# Shaping a nanobody against a Shewanella GIY-YIG nuclease family protein

The target, a GIY-YIG nuclease family protein from Shewanella: MITLKVLNFMSQNNANTAWYLYIIRCANSHLYTGITTDIARRLAEHQASGPKAAKYLKGKGPLTLVYQEQLTDRSEAAKREIVIKKYSRSQKLSLIEQYKLSRHSTSTNALVE

The starting nanobody, numbered sequentially rather than by an antibody scheme: QVQLQESGGGLVQSGGSLRLSCAASRNIHIFYELGWYRQAPGNQRELVASISSSGSTKYVDSVKGRFTISRDIAENTVYLQMNSLNPEDTAVYYCKGESGIGGPPNDYWGKGTQVTVSS

Co-folded model of the target and the binder:
């Protein structure tokens, strides 16, 4: 109880609510950028293709989460979203590659090289 | 394993100029904020200038009009152009990047470069 409730309490107090920027790759390889407080929930909403899914993403499944980052609050997430939406495809692919490296570096640091 | 490496420090006479460079080992797009800090002996590290991913800049009052922060995304480098230097600018200058890639936001620091301004 204390471990889980303390973690949840600290998350809520640290920024009121954590905010994330994410990139989804569609079946046609198009990239979609969004922000949310809960990536798992938001991806499920998009994949269900119902009223909660982004209009751009409806019918474009399967959808793959290919990038995420956490920002300090909603305002910073919104500013980051504006910047990244203006990135070229090449720039977005570079971010996605850096994200892949970050995940490998975290879990397999000795194996990365 | 994001690494930042500063260069361009050295000894310069009062009124002179220097340009500091900070090379990132990864694409600087991962940073939502990049900046320069400095620390003189016996003092706390203080912000000098920062630049957001949108290009918005901030400067501490003591350097406004004399220092300019900029970046070259293609070279993965952040610069600090320092003009009209005076002895009070003498410090170790550090590059800092802030990124939330894959997790909570973290600060990434370079090892620093010495700037010494003689009178």
């Amino acid at each position: 109880m204390i471990t889980l409730k303390v973690l949840n309490f600290m998350s809520q107090n640290n920024a009121n609510t954590a905010w994330y920027l994410y990139i989804i790759r569609c079946a046609n390889s198009h990239l979609y950028t969004g922000i949310t407080t809960d990536i798992a929930r938001r991806l499920a909403e998009h994949q269900a293709s119902g009223p909660k899914a982004a209009k751009y993403l409806k019918g474009k499944g399967p959808l793959t989460l290919v990038y995420q980052e956490q920002l300090t609050d909603r305002s910073e997430a919104a500013k980051r979203e504006i910047v990244i939406k203006k990135y070229s495809r090449s720039q977005k692919l570079s971010l996605i590659e850096q994200y892949k490296l970050s995940r490998h570096s975290t879990s397999t640091n000795a194996l990365v090289e | 394993q994001v690494q930042l490496q500063e260069s361009g420090g050295g000894l310069v006479q009062s009124g002179g100029s220097l340009r500091l460079s900070c090379a990132a080992s990864r694409n600087i797009h991962i940073f939502y904020e990049l900046g320069w800090y400095r620390q003189a002996p016996g003092n706390q590290r203080e912000l000098v200038a920062s630049i957001s991913s949108s290009g918005s800049t901030k400067y501490v009052d003591s350097v406004k009009g004399r220092f300019t922060i900029s970046r070259d995304i293609a070279e993965n480098t952040v610069y600090l152009q320092m003009n009209s230097l005076n002895p009070e600018d003498t410090a170790v200058y550090y590059c800092k990047g802030e990124s939330g890639i894959g997790g909570p936001p973290n600060d990434y620091w370079g090892k620093g470069t010495q700037v010494t301004v003689s009178s």

The site spans a target strand, Tyr67 to Leu71, and nearby helices bearing Arg80 and Gln98. The nanobody's CDR3 loop follows the strand, while CDR1 meets the helices. Nothing here is measured: every structure and effect on binding is computed, from a model's judgment of the interface.

## 1. H29L/S54T/I101L

Problem: Binder His29 hydrogen-bonds to target Arg80 and Tyr87, Ser54 grazes Val83, and Ile101 rests against Tyr67, Gln98 and Tyr99. What happens when all three change?

Solution: The mutant ranks far lower than the start. It finds no reliable pose, so no single mutation can be blamed.

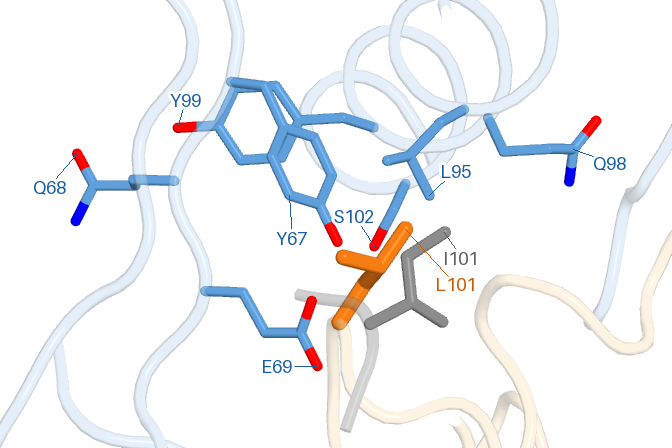
I101L beside target Tyr67, Gln98 and Tyr99, with the old side chain gray, the new one orange and target residues blue. These views use one predicted model apiece and draw its polar contacts as dashes; the text follows the consensus of the predictions, so the two can differ.

## 2. S53N/S54P/P104I

Problem: Binder Ser53, Ser54 and Pro104 only brush the target, at Arg80, Val83 and Gln70. Can they be replaced?

Solution: Predicted binding is much weaker, with no dependable pose. Moving prolines in or out may reshape the loops.

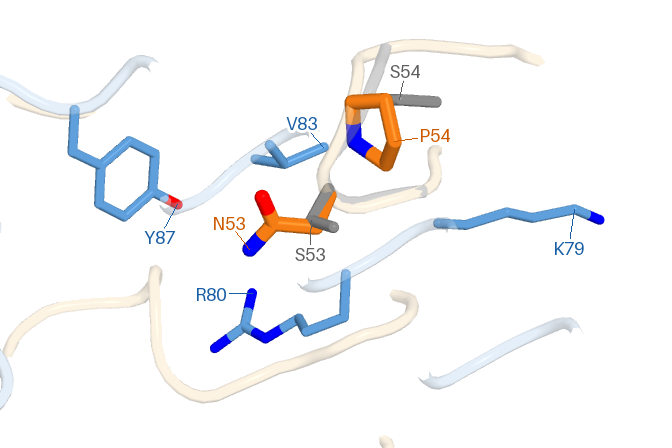
S53N/S54P overlaid on the earlier pose, near target Arg80 and Val83.

## 3. P105I

Problem: Binder Pro105 sits against target Gln70 and Thr72. How does isoleucine fare?

Solution: The modelled interface improves greatly, making this the running best. Ile105 also reaches target Leu71, probably burying more nonpolar surface, and binder Ser53 gains a hydrogen bond to Arg80.

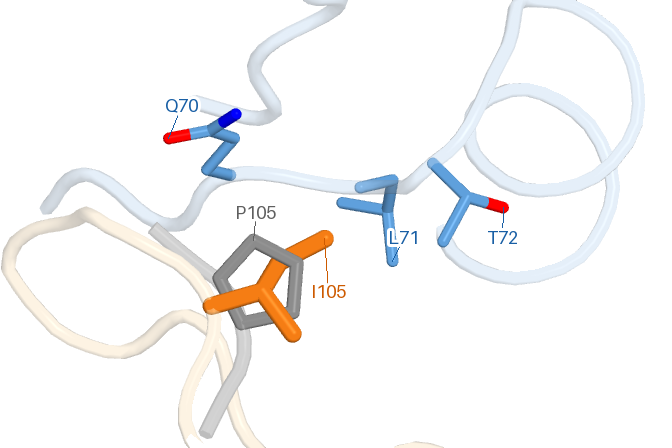
P105I beside target Gln70, Leu71 and Thr72.

## 4. H29L/S53D

Problem: Binder His29 hydrogen-bonds to target Tyr87 and, through backbone, Arg80, which Ser53 also bonds to. What do leucine and aspartate bring?

Solution: This mutant ranks higher and becomes the running best. Asp53 forms a salt bridge with target Arg80 and contacts Val83. Leu29 keeps the backbone bond and leans on Tyr87 and Gln91. Charge pairing plausibly helps, though neither mutation is tested alone.

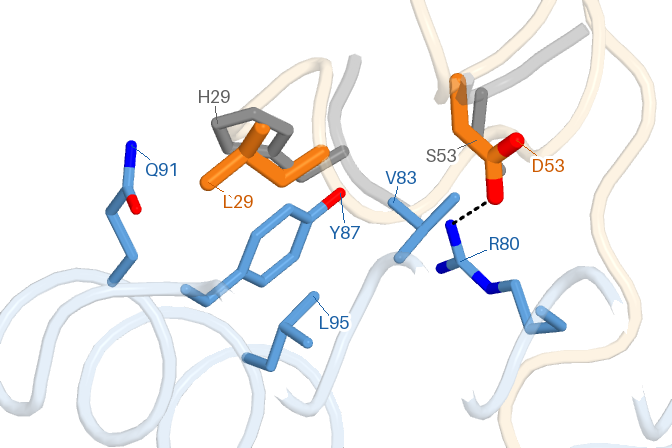
H29L/S53D among target Arg80, Val83, Tyr87 and Gln91.

## 5. G102H

Problem: Binder Gly102 shares a backbone hydrogen bond with target Gln68. Is there room for histidine?

Solution: The mutant is predicted to bind worse. His102 touches target Ser102 but loses the Gln68 bond, suggesting that a side chain disturbs the strand pairing.

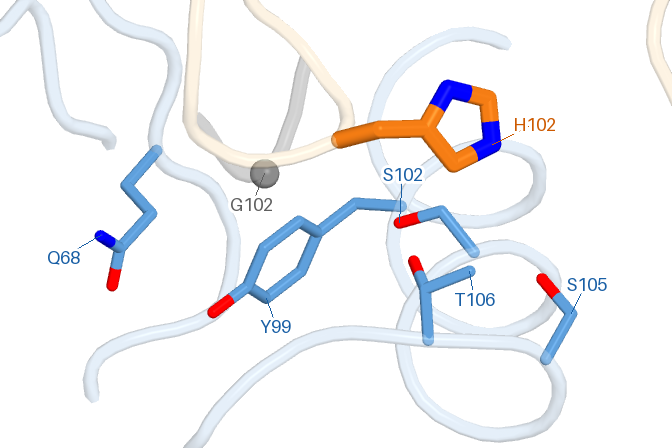
G102H near target Gln68 and Ser102.

## 6. G100D/I101Y/P104Q

Problem: Binder Gly100 pairs with target Gln70's backbone, Ile101 contacts Tyr67, Gln98 and Tyr99, and Pro104 skims Gln70. What if all three grow?

Solution: The modelled interface deteriorates sharply, and no pose is trustworthy. Crowding along the strand is one possible cause.

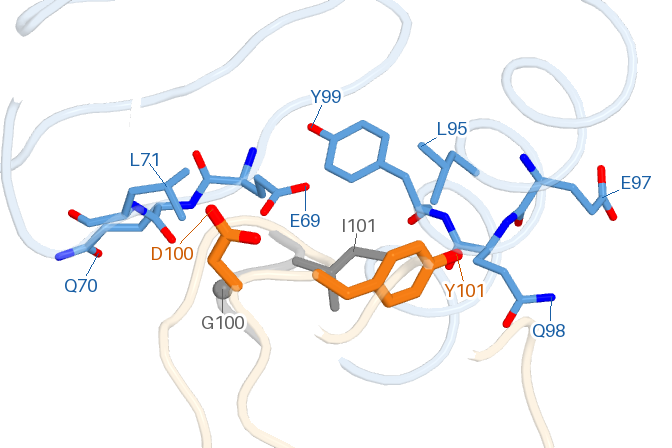
G100D/I101Y overlaid on the earlier pose, near target Gln70, Gln98 and Tyr99.

## 7. I101L

Problem: Binder Ile101 nestles among target Tyr67, Gln98 and Tyr99. Does its branching matter?

Solution: Predicted binding is essentially unchanged, so the running best stands. Leu101 keeps those neighbors and adds target Ser102; either isomer seems to fit.

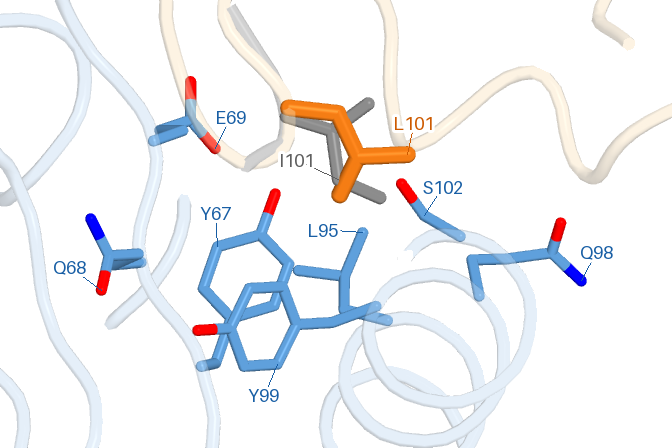
I101L among target Tyr67, Gln98, Tyr99 and Ser102.

## 8. D53N/I105S

Problem: Binder Asp53 pairs with target Arg80, and Ile105 covers Gln70 to Thr72. How do neutral polar residues compare?

Solution: They rank far lower. Asn53 hydrogen-bonds to target Arg80 and Tyr87 but lacks the charge, while Ser105 scarcely reaches the strand. Either loss could be responsible.

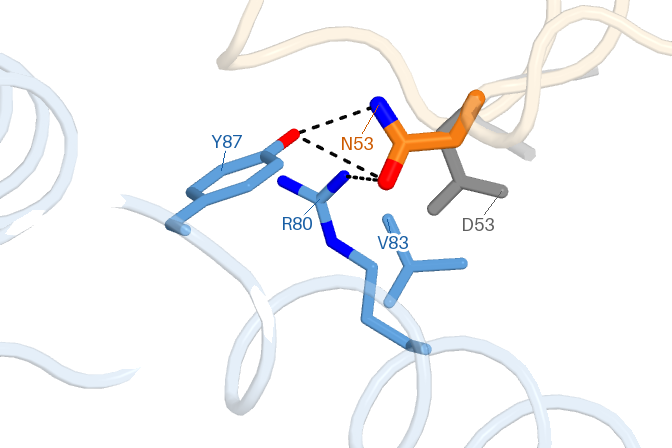
D53N beside target Arg80, Val83 and Tyr87.

## 9. F31L/G102D

Problem: Binder Phe31 grazes target Arg80, and Gly102 bonds to Gln68's backbone. What follows from changing both?

Solution: Predicted binding is far weaker, without a credible pose. Losing Gly102 is a suspect, as in mutant 5, but F31L may contribute.

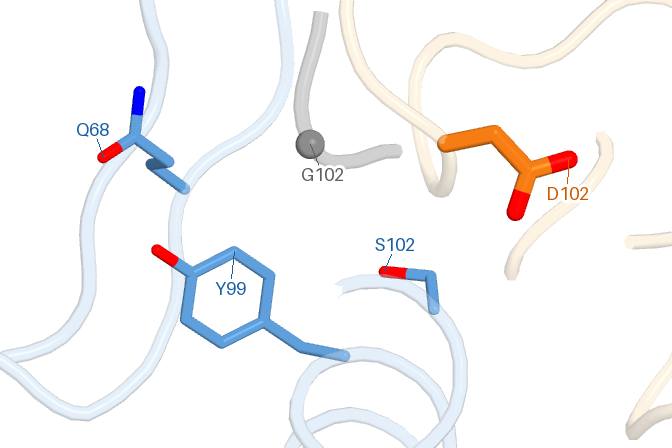
G102D overlaid on the earlier pose, near target Gln68, Tyr99 and Ser102.

## 10. D53L

Problem: Binder Asp53 makes a salt bridge with target Arg80 and touches Val83. Does similarly sized leucine suit this spot?

Solution: The mutant ranks much lower and docks differently. Leu53 lies against target Arg80 and makes a backbone hydrogen bond, apparently a poor substitute for charge pairing.

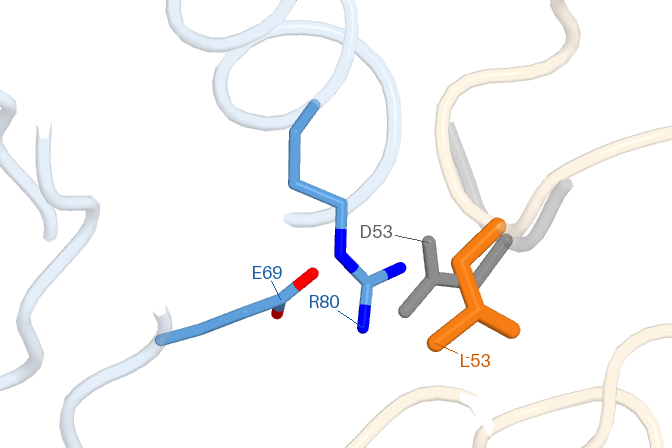
D53L near target Glu69 and Arg80, with the old binder overlaid on the new pose.

## 11. S54D

Problem: Binder Ser54 only skims target Val83. What does a second aspartate in CDR2 do?

Solution: The modelled interface deteriorates severely, leaving no reliable pose. So light a contact does not explain this, although mutants 1 and 2 also replace Ser54 and fare similarly.

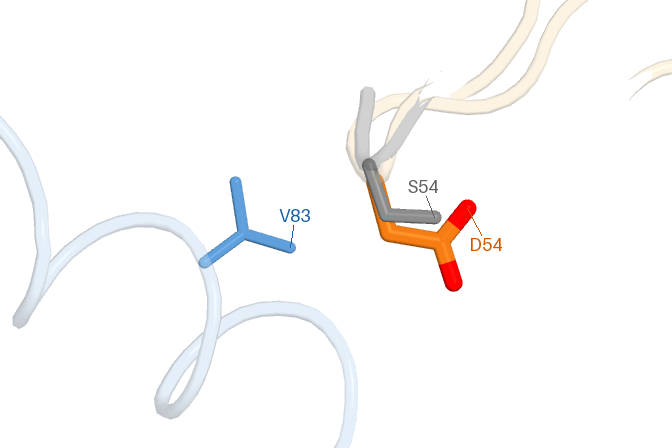
S54D overlaid on the earlier pose, near target Val83.

## 12. N27H

Problem: Binder Asn27 hydrogen-bonds to target Ser94 and rests on Gln98. Can histidine stand in?

Solution: It is predicted to bind far worse. His27 loses the bond and hardly meets target Gln98, perhaps because the ring fits less well than a compact amide.

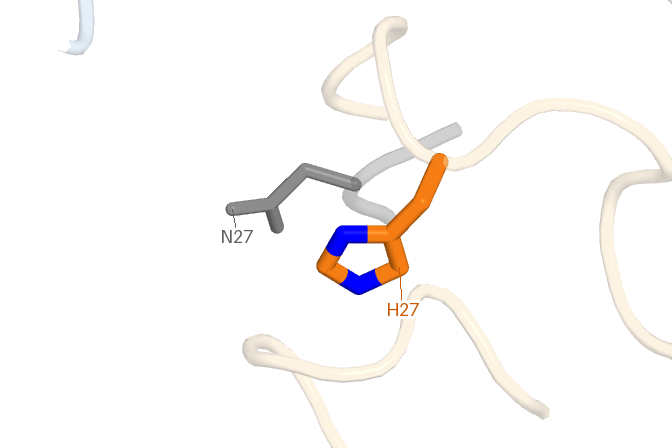
Close-up of N27H, with the old binder overlaid on the new pose.

## 13. G100S/I105P

Problem: Binder Gly100 bonds to target Gln70's backbone, and Ile105 lies along Gln70 to Thr72. How do serine and the original proline fare?

Solution: The mutant ranks far lower, with no convincing pose. It undoes mutant 3's gain, and Ser100 may also strain the loop.

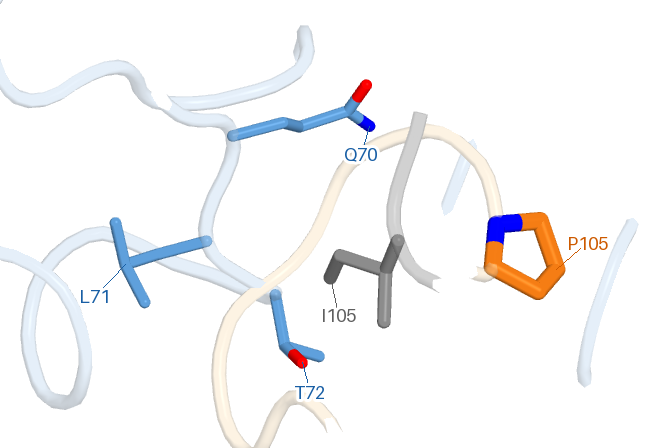
I105P overlaid on the earlier pose, beside target Gln70, Leu71 and Thr72.

## 14. I30Q/S54G

Problem: Binder Ile30 presses on target Gln98, while Ser54 brushes Val83. What do glutamine and glycine change?

Solution: Predicted binding is much weaker, and the pose is uncertain. Lost nonpolar packing or a looser CDR2 could be the cause.

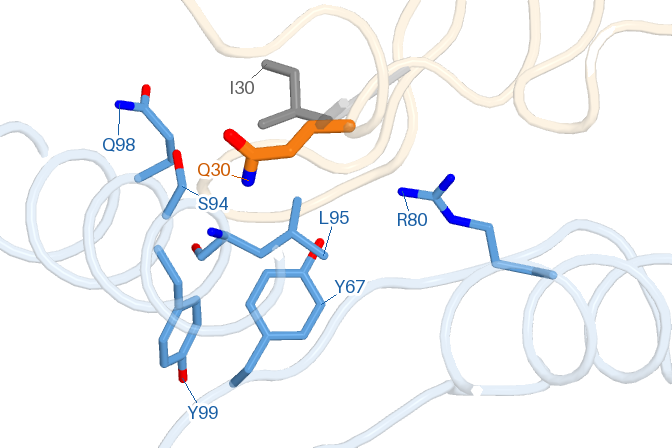
I30Q overlaid on the earlier pose, near target Leu95, Gln98 and Tyr99.

## 15. S52R/I101L/P104R

Problem: Binder Ser52 has no steady partner, Ile101 meets target Tyr67, Gln98 and Tyr99, and Pro104 grazes Gln70. What do two arginines and a leucine do?

Solution: The modelled interface improves, giving a new running best. Arg52 forms a salt bridge with target Glu76, despite the like charge of nearby Lys79. Leu101 adds target Ser102, Arg104 still only grazes Gln70, and Ile105 gains a backbone bond to Gln70. Since I101L alone was neutral, the arginines are the likelier contributors, though neither is isolated.

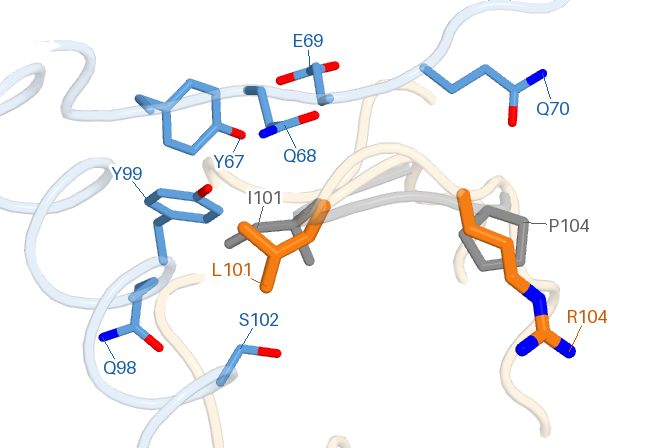
I101L/P104R near target Tyr67, Gln70, Gln98 and Tyr99.

## 16. D53L

Problem: Binder Asp53, now beside Arg52, still pairs with target Arg80. How does leucine do in this setting?

Solution: It again ranks far lower. Leu53 makes only glancing contact with target Arg80, Val83 and Tyr87, and binder Tyr32 stops packing against Arg80. The salt bridge appears to anchor this region.

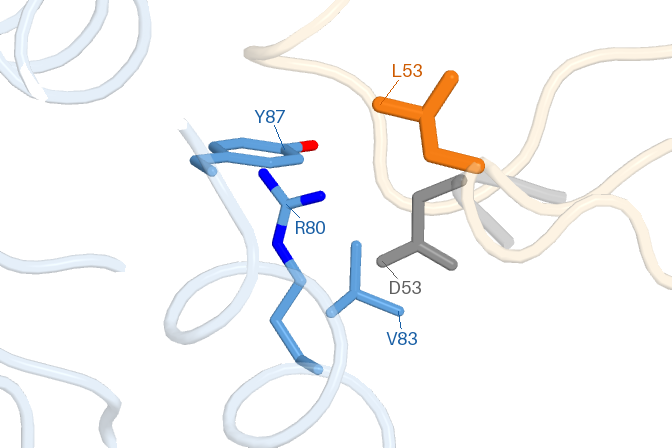
D53L near target Arg80, Val83 and Tyr87.

## 17. Y32N/D53F/I105E

Problem: Binder Tyr32 contacts target Leu71 and Arg80, Asp53 pairs with Arg80, and Ile105 covers Gln70 to Thr72. What if each changes character?

Solution: The mutant is predicted to bind much worse. Asn32 barely reaches the strand, Phe53 lies against target Lys79, Arg80 and Val83, and Glu105 hydrogen-bonds to Thr72. These contacts probably cannot repay the lost salt bridge and Leu71 packing.

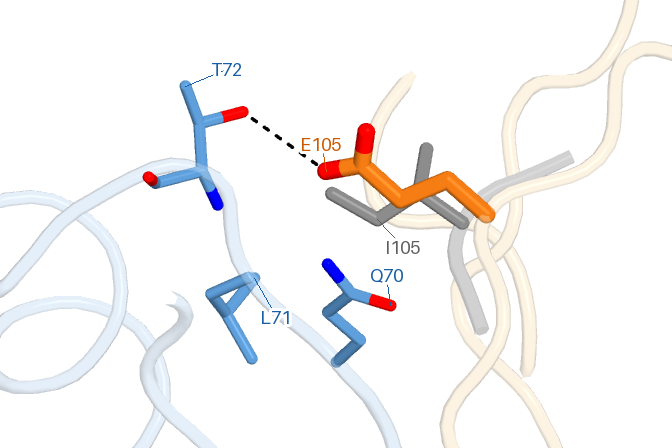
I105E beside target Gln70, Leu71 and Thr72.

## The resulting design

The overall best is mutant 15, carrying H29L/S52R/S53D/I101L/P104R/P105I. It ranks far higher than the start, and its interface is confidently predicted.

Final sequence: QVQLQESGGGLVQSGGSLRLSCAASRNILIFYELGWYRQAPGNQRELVASIRDSGSTKYVDSVKGRFTISRDIAENTVYLQMNSLNPEDTAVYYCKGESGLGGRINDYWGKGTQVTVSS

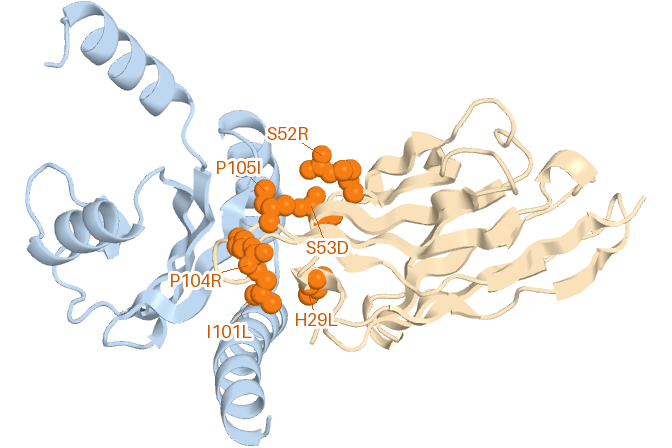
The final complex, target pale blue and binder pale orange, with side chains that differ from the start as orange spheres.

## What does this target want from a binder?

Along the target strand, the predictions favor glycines at binder positions 100 and 102, pairing with the backbone of Gln70 and Gln68. Between them, isoleucine or leucine suits the patch formed by target Tyr67, Gln98 and Tyr99. Isoleucine at binder position 105, reaching target Leu71, gives the clearest single gain.

On the helices, they favor binder Asp53 opposite target Arg80 and, less certainly, Arg52 opposite Glu76. In CDR1, Asn27 and Ile30 meet target Gln98, Leu29 rests on Tyr87, and Tyr32 spans Leu71 and Arg80.

The predictions discourage removing Asp53's charge, putting histidine at binder position 27, or replacing Ser54, despite its slight contact. Side chains at binder positions 100 and 102 and polar residues at 105 also look unfavorable, though that evidence comes mostly from combined mutations.